The target is HxsD, a His-Xaa-Ser system protein from Vibrio.

Target sequence: MCICNEEVEFDSRIFSKEAVLKACYDAALLATYEVRMTDGQIIVTFSPKSRDIASSDICDQIKTSVIDYQLREKIFEQTHNLKETLVKAALNEAGIK

Starting nanobody, numbered sequentially along its chain: QVQLQESGGGVVGPGGSLRLACAFSGRTFDIINVAWFRQTPGEERDFVAAIFMRTGKASYGDFVEGRFTITRDNAKNTVNLQMNFLKPEDTADYYCAAALRPYSSSDNVYWGQGTQVTVSS

Computed backbone of the complex, before any changes:
Amino acid sequence: MCICNEEVEFDSRIFSKEAVLKACYDAALLATYEVRMTDGQIIVTFSPKSRDIASSDICDQIKTSVIDYQLREKIFEQTHNLKETLVKAALNEAGIK
Amino acid sequence: QVQLQESGGGVVGPGGSLRLACAFSGRTFDIINVAWFRQTPGEERDFVAAIFMRTGKASYGDFVEGRFTITRDNAKNTVNLQMNFLKPEDTADYYCAAALRPYSSSDNVYWGQGTQVTVSS
Repeated sequence: MCICNEEVEFDSRIFSKEAVLKACYDAALLATYEVRMTDGQIIVTFSPKSRDIASSDICDQIKTSVIDYQLREKIFEQTHNLKETLVKAALNEAGIK
Repeated sequence: QVQLQESGGGVVGPGGSLRLACAFSGRTFDIINVAWFRQTPGEERDFVAAIFMRTGKASYGDFVEGRFTITRDNAKNTVNLQMNFLKPEDTADYYCAAALRPYSSSDNVYWGQGTQVTVSS
């Protein structure tokens, strides 16, 4: 089936390329995709694998998934940073003197 | 990884009904899309129906014409395809497939073995 391409953009200052790629993998059963970077934007071009799969449903899933993956990354970073801070504090307590 | 098992295929007369089921085991929480495809010998697989597991939204192939309904049962880890008003041209092998969240660059789409549907003339 021949399907028209759709495009969605993400600000690379807000969203990581990894979050966008994971969201694209979520849609891999139902769509083909390409990801490229240009001028501070992450651009996803996708085509549904069948004309009967609504492009808007795929787009909505990608956008929602990008937000979910970005939040997971932020939570991971916050947890990791806290862990590092606590380790550094413990080492300072042990190593001062 | 996830394992998929189809069931519910069989032989019916024109106008009859069948209910296909796709049962999942393994990493079922990570399943994000489930779809049914069908294939006749020597042909490419045709899209039948899909469900977005996060939202419950469904999509159907044009040939379905309102005759099939895809539903999910999260408690039973199944996705079902209710097929009504079956026609001889619906005769095919029916396959379910699931897409999982990728954790690496490995395959994230899993297929069942298929179940035969035959609509006798």

All structures and binding changes here are computed predictions, not measurements.

The binder's K57 forms a salt bridge with target D57. What is your best estimate: does K57H strengthen, weaken or preserve binding? It weakens it, by this estimate, and the starting design stays. The mutant cannot be placed on the target with confidence, perhaps because histidine, shorter and mostly uncharged, is a poor partner for the aspartate.

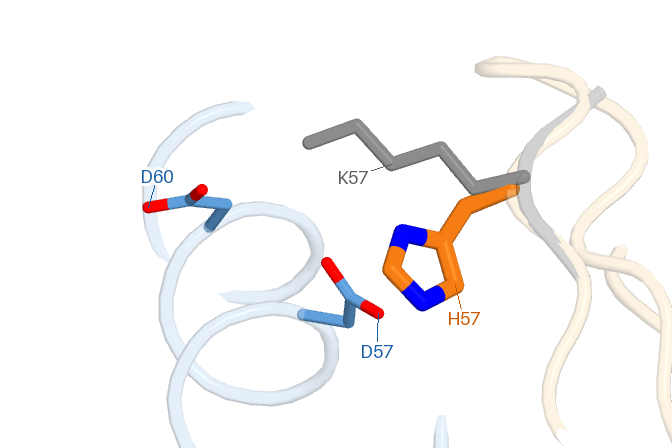
K57H laid onto the earlier pose, with the old side chain gray, the new one orange, and target D57 and D60 blue. Only one of the repeated predictions is pictured each time, with dashes for its possible hydrogen bonds; the text counts only contacts that most of the models share.

The binder's A35 rests on target L29, and its F52 on target L30, D57, I58 and Q61. Would you tag A35P with F52Y as better, worse or a tie? Worse, in the prediction. No reliable binding arrangement emerges. Proline may disturb the strand it sits in, but this pair cannot tell us which substitution is responsible.

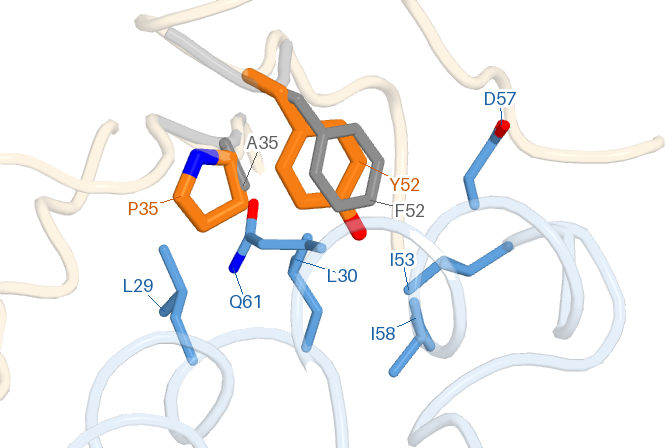
A35P and F52Y laid onto the earlier pose, with target L29, L30, I53, D57, I58 and Q61.

L100, in the binder's CDR3 loop, has no steady contact with the target. Might L100F be expected to bind more poorly? No, it is predicted to bind better, and it becomes the best design so far. The phenylalanine only grazes target D26, while binder I32 gains contact with target Q61. Any benefit may be indirect, through the way the loops settle.

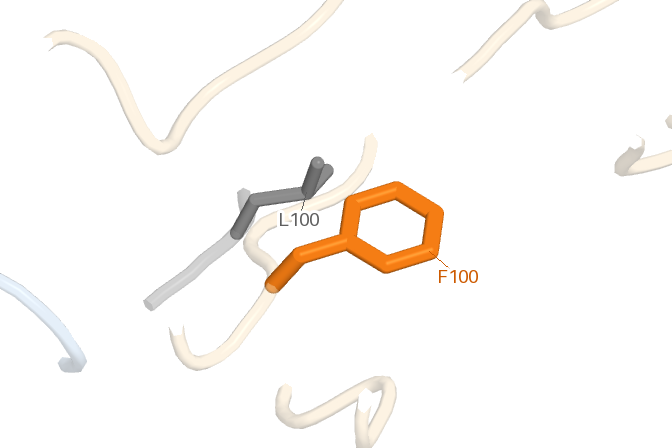
L100F, with no target residue close enough to be drawn.

The binder's N108 lies against target Y25 and hydrogen-bonds to its backbone. How does N108S compare with the best design so far? Its predicted affinity falls far short. The mutant finds no dependable position on the target. Serine can form hydrogen bonds, but it may lack the reach of asparagine's amide.

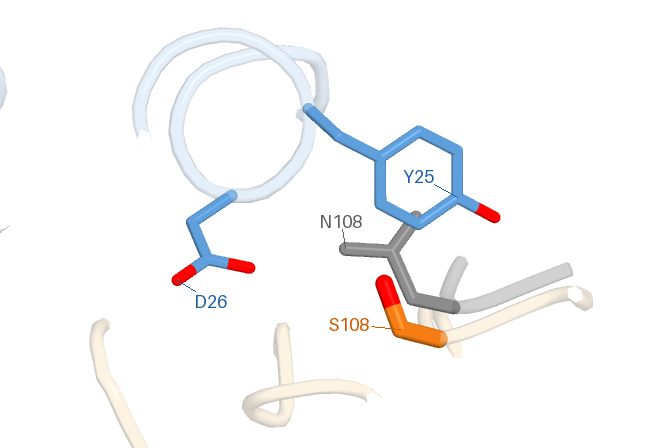
N108S beside target Y25 and D26.

P102, in CDR3, only brushes target D26 and Y69. Do you estimate that P102F strengthens, weakens or preserves binding? It strengthens it, as modelled, and we keep it. The new ring packs against target K22 and Y25, and its backbone hydrogen-bonds to target D26 and Y69. These gains probably outweigh the packing lost between binder K57 and target D57.

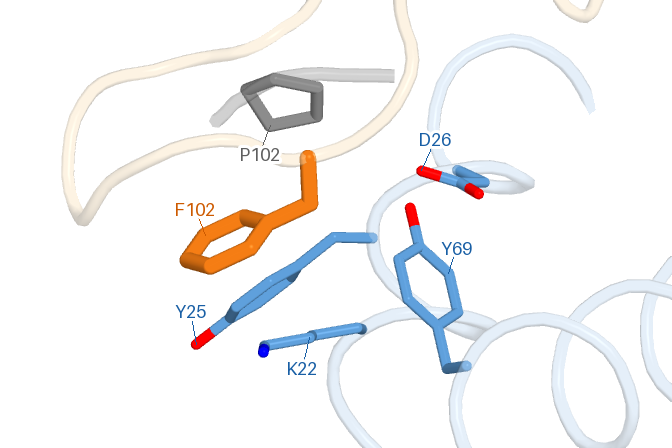
P102F among target K22, Y25, D26 and Y69.

Binder I32 touches target D26 and Q61, while binder N108 still packs against and hydrogen-bonds to target Y25. Is I32H with N108T better, worse or a tie? Far worse, by prediction, with no trustworthy placement. Losing the asparagine is a plausible cause, given the serine mutant, though the histidine may contribute too.

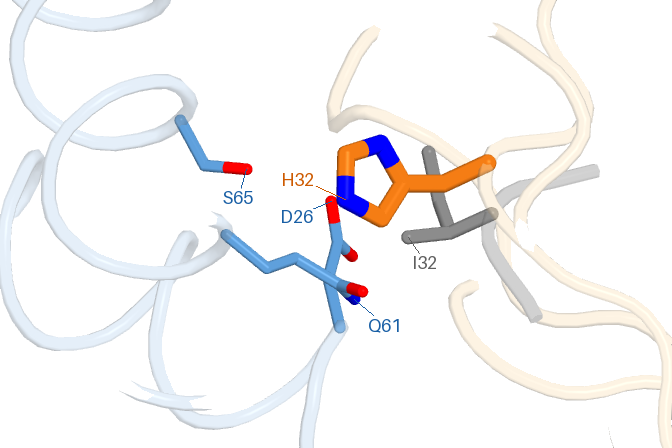
I32H near target D26, Q61 and S65.

Binder S59 skims target D52, I53, A54 and D57, and binder V109 sits against target A28 and L29. Should we expect poorer binding from S59Y with V109I? No, better binding is predicted, and both are carried forward. The tyrosine packs against target I53 and D57 and hydrogen-bonds to the latter, while the isoleucine holds only L29. Among other shifts, binder F37 gains target K49, and binder N33 trades target L30 and Q61 for the backbone of D26. The tyrosine's reach looks useful, but neither substitution is tested alone.

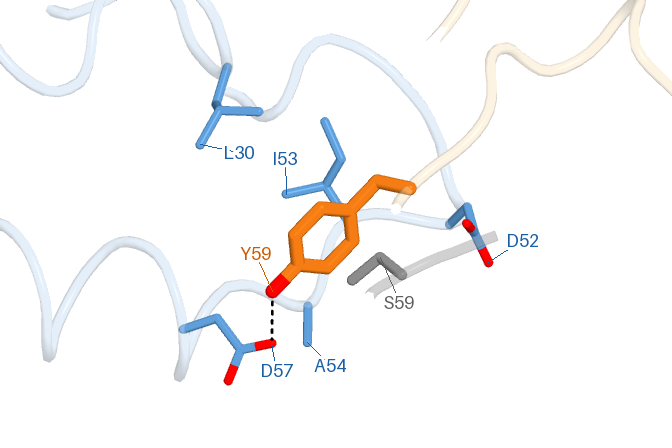
S59Y with target L30, D52, I53, A54 and D57.

Binder N108 now touches target Y25 and hydrogen-bonds to target D26. Where does N108Y stand against the best design so far? It falls short in predicted affinity. Tyrosine still meets Y25 but makes no hydrogen bond, and binder F47 loses target L30. A large ring seems a poor replacement for the compact amide.

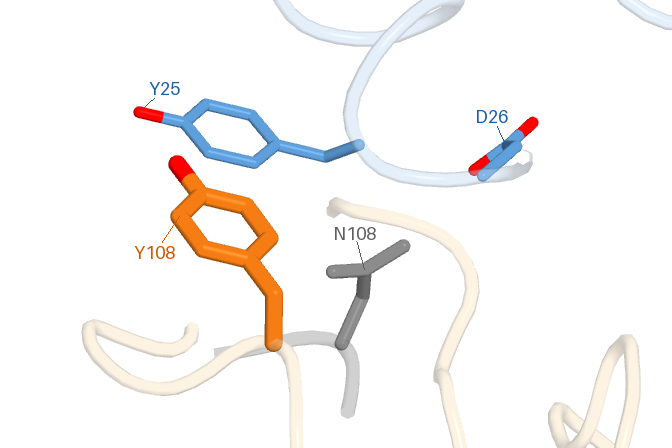
N108Y beside target Y25 and D26.

A97, at the base of CDR3, packs against target L29. Would you judge that A97Y strengthens, weakens or preserves binding? It weakens it greatly, by this estimate. The tyrosine still touches L29, but binder A35, F37 and F47 each lose a contact, despite gains at binder Y59 and D62. The ring probably crowds the space that receives the target's leucine.

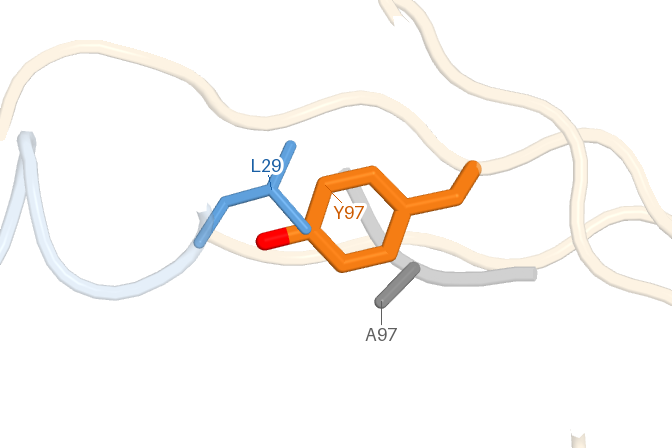
A97Y beside target L29.

F52, in CDR2, now lies against target L30 and Q61. Which tag fits F52Y on its own: better, worse or a tie? Better, as computed, and this is the new best design so far. Tyrosine keeps only the Q61 contact, but binder N33 and Y59 take up target L30, and N33 regains its hydrogen bond to Q61. The more polar ring may help its neighbors settle. This also casts suspicion on A35P in the earlier pair, although the background has since changed.

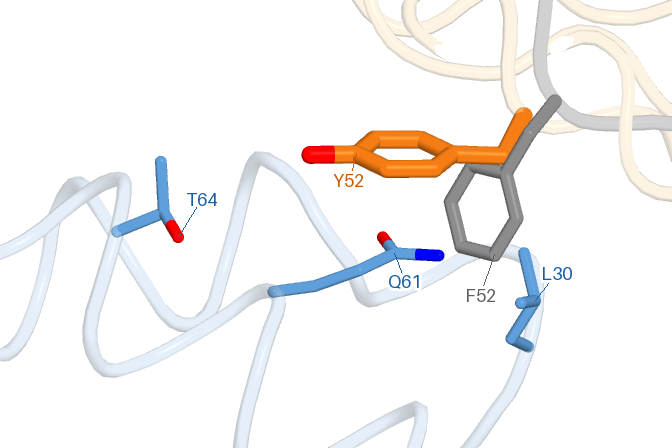
F52Y with target L30, Q61 and T64.

Binder A98 makes only glancing contact with target L29. Might A98P bind more poorly? Yes, poorer binding is expected. Proline's own contact is just as faint, but binder A97 loses target L29 and binder A99 loses target D26. With its constrained backbone and no amide hydrogen, proline may distort the base of CDR3.

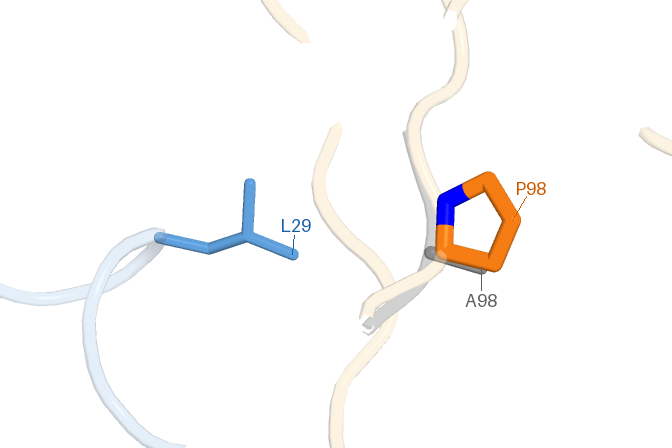
A98P near target L29.

Binder N108 now holds the target through a hydrogen bond to D26. How would you rank N108I against the best design so far? Its predicted binding falls short. Isoleucine packs against target Y25 in place of that bond, and binder F102 loses its own contact with Y25. Hydrophobic packing again seems unable to replace what asparagine supplies.

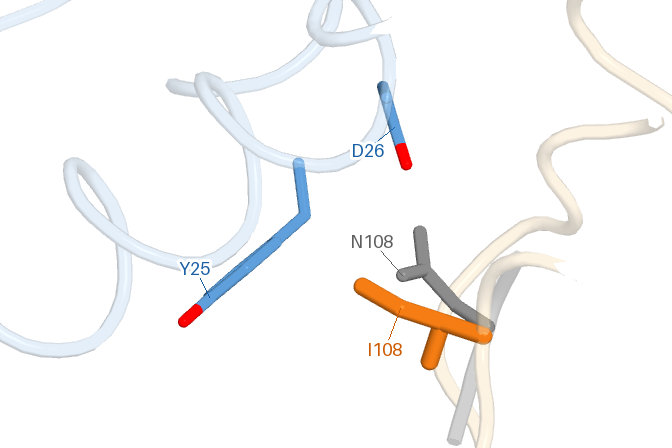
N108I beside target Y25 and D26.

Binder A98 grazes target L29, and binder Y103 grazes target R72. Does A98V with Y103V strengthen, weaken or preserve binding? It roughly preserves it, by this estimate, and the pair is not adopted. V98 stays at the fringe and V103 has no steady contact. Binder F37 and A99 lose some packing, and binder N108 loses its hydrogen bond to target D26, so that bond alone may not explain the preference for asparagine.

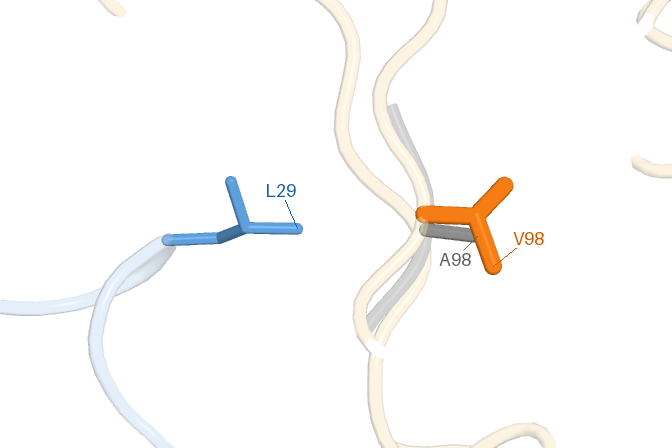
A98V, from the double mutant, near target L29.

Now take A98V alone, replacing the same alanine at the edge of target L29. Is it better, worse or a tie? A predicted tie, so alanine stays. Valine hardly touches L29, and binder A99 again loses target D26. Since that loss is tolerated here, proline's cost more likely comes from its backbone or its effect on binder A97.

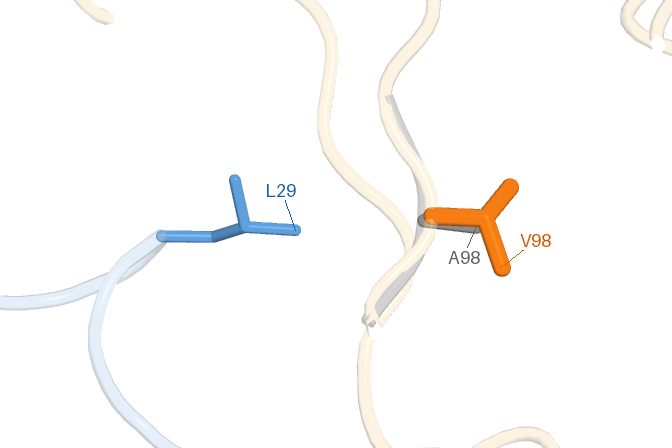
A98V alone, near target L29.

A35, in CDR1, still rests against target L29. Would you expect A35L to bind more poorly? Yes, much poorer binding is expected. The new leucine touches L29, as binder W111 now does, but binder Y59, A97 and A99 lose packing with target L30, L29 and D26, respectively. As with A97Y, added bulk probably spoils a close fit.

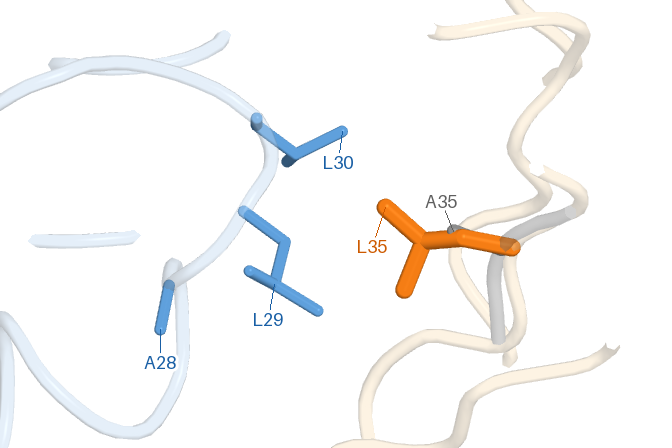
A35L with target A28, L29 and L30.

D107, in CDR3, makes no lasting contact with the target. How does D107N compare with the best design so far? It matches it closely in predicted affinity and is not kept. Asparagine has no steady contact either, which suggests that this charge matters little to the interface.

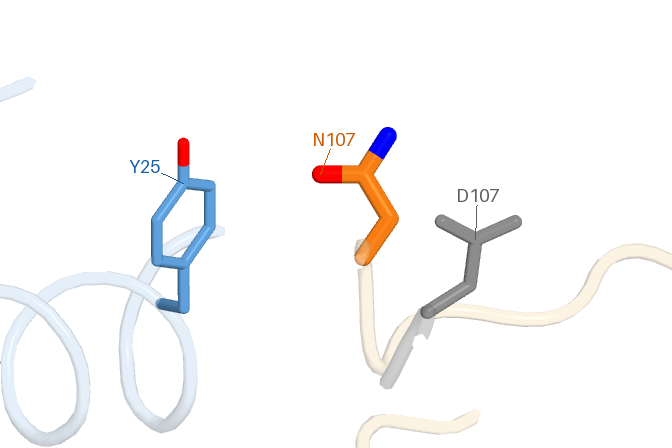
D107N with target Y25.

Binder N33 packs against target L30 and hydrogen-bonds to target Q61 and the backbone of target D26. What is your estimate for N33G: stronger, weaker or unchanged? Far weaker, as predicted, with no convincing bound arrangement. Glycine removes a side chain that links separate stretches of the target, and it may also loosen CDR1.

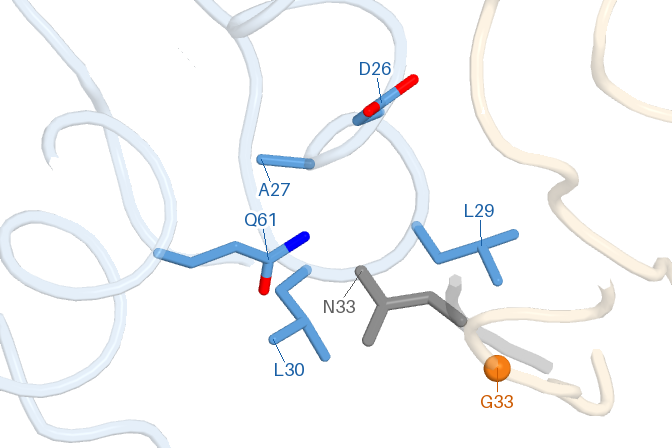
N33G among target D26, A27, L29, L30 and Q61.

Next door, binder I32 leans on target D26. Would you call I32V better, worse or a tie? The prediction is a tie, and isoleucine stays. Valine keeps the contact, so the extra carbon seems dispensable. Binder R54 gains a salt bridge to target D68, and binder F102 a backbone hydrogen bond to target R72, without evident benefit.

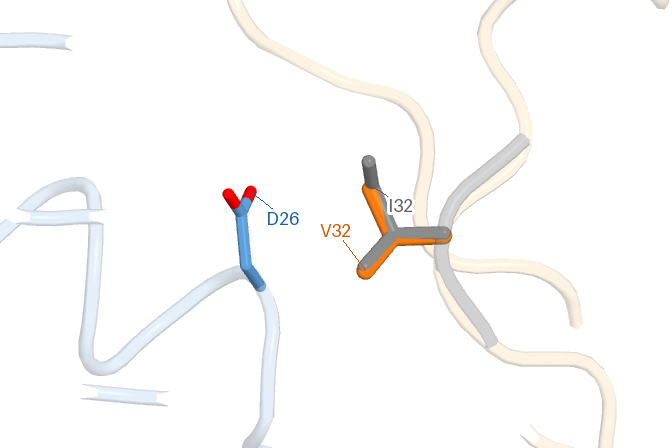
I32V beside target D26.

Binder F100 and Y103 lightly touch target D26 and R72, respectively. Might F100L with Y103V bind more poorly? No, predicted binding is similar, and the design stays as it is. Leucine still brushes D26, valine has no steady contact, and binder R101 exchanges a salt bridge with target D68 for packing against target R72. The contacts do not explain why phenylalanine helps earlier yet can be given up in this pair.

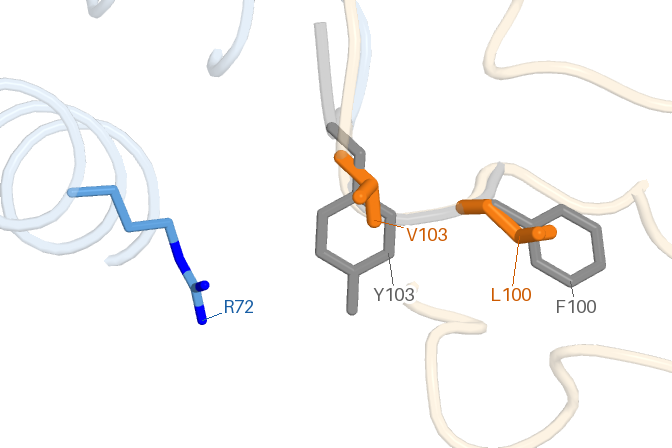
F100L and Y103V with target R72.

The best design overall carries F52Y, S59Y, L100F, P102F and V109I. It is predicted to bind far better than the starting nanobody, and its interface is modelled with confidence.

Final sequence: QVQLQESGGGVVGPGGSLRLACAFSGRTFDIINVAWFRQTPGEERDFVAAIYMRTGKAYYGDFVEGRFTITRDNAKNTVNLQMNFLKPEDTADYYCAAAFRFYSSSDNIYWGQGTQVTVSS

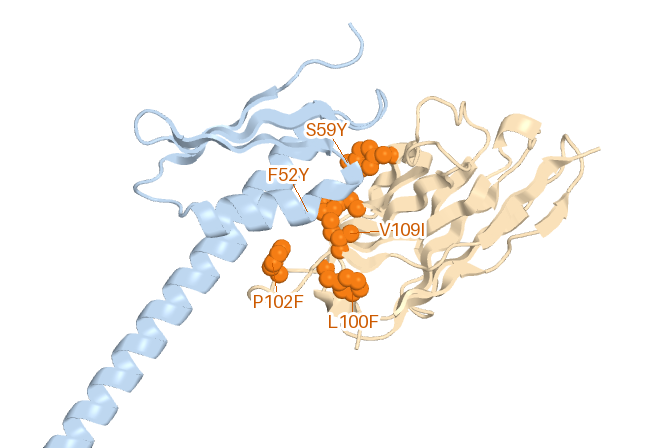
The final complex, with the target pale blue, the binder pale orange, and side chains that differ from the start as orange spheres.

So what does this target want from a binder? The predictions favor a close hydrophobic fit around target L29 and L30, supplied by binder A35, F37, A50, A97 and A99, with small side chains at 35 and 97. Beside that patch they favor asparagine at binder positions 33 and 108, where compact amides can hydrogen-bond to target D26 and, from 33, to target Q61.

Larger aromatic side chains are favored farther out. Binder F102 lies against target K22, Y25 and Y69, and binder Y52 against target Q61. Binder Y59 covers target L30, I53 and D57, though its gain is seen only together with I109. Lysine is favored over histidine at binder 57, opposite target D57. The modelled interface also includes salt bridges from binder D62 to target R51 and from binder R101 to target D68, neither tested by substitution.

The predictions argue against bulk at binder 35 or 97, proline at 98 and probably at 35, glycine at 33, and every replacement tried at 108. They leave room for modest changes at the binder's margins, such as I32V, A98V and D107N, and probably Y103V.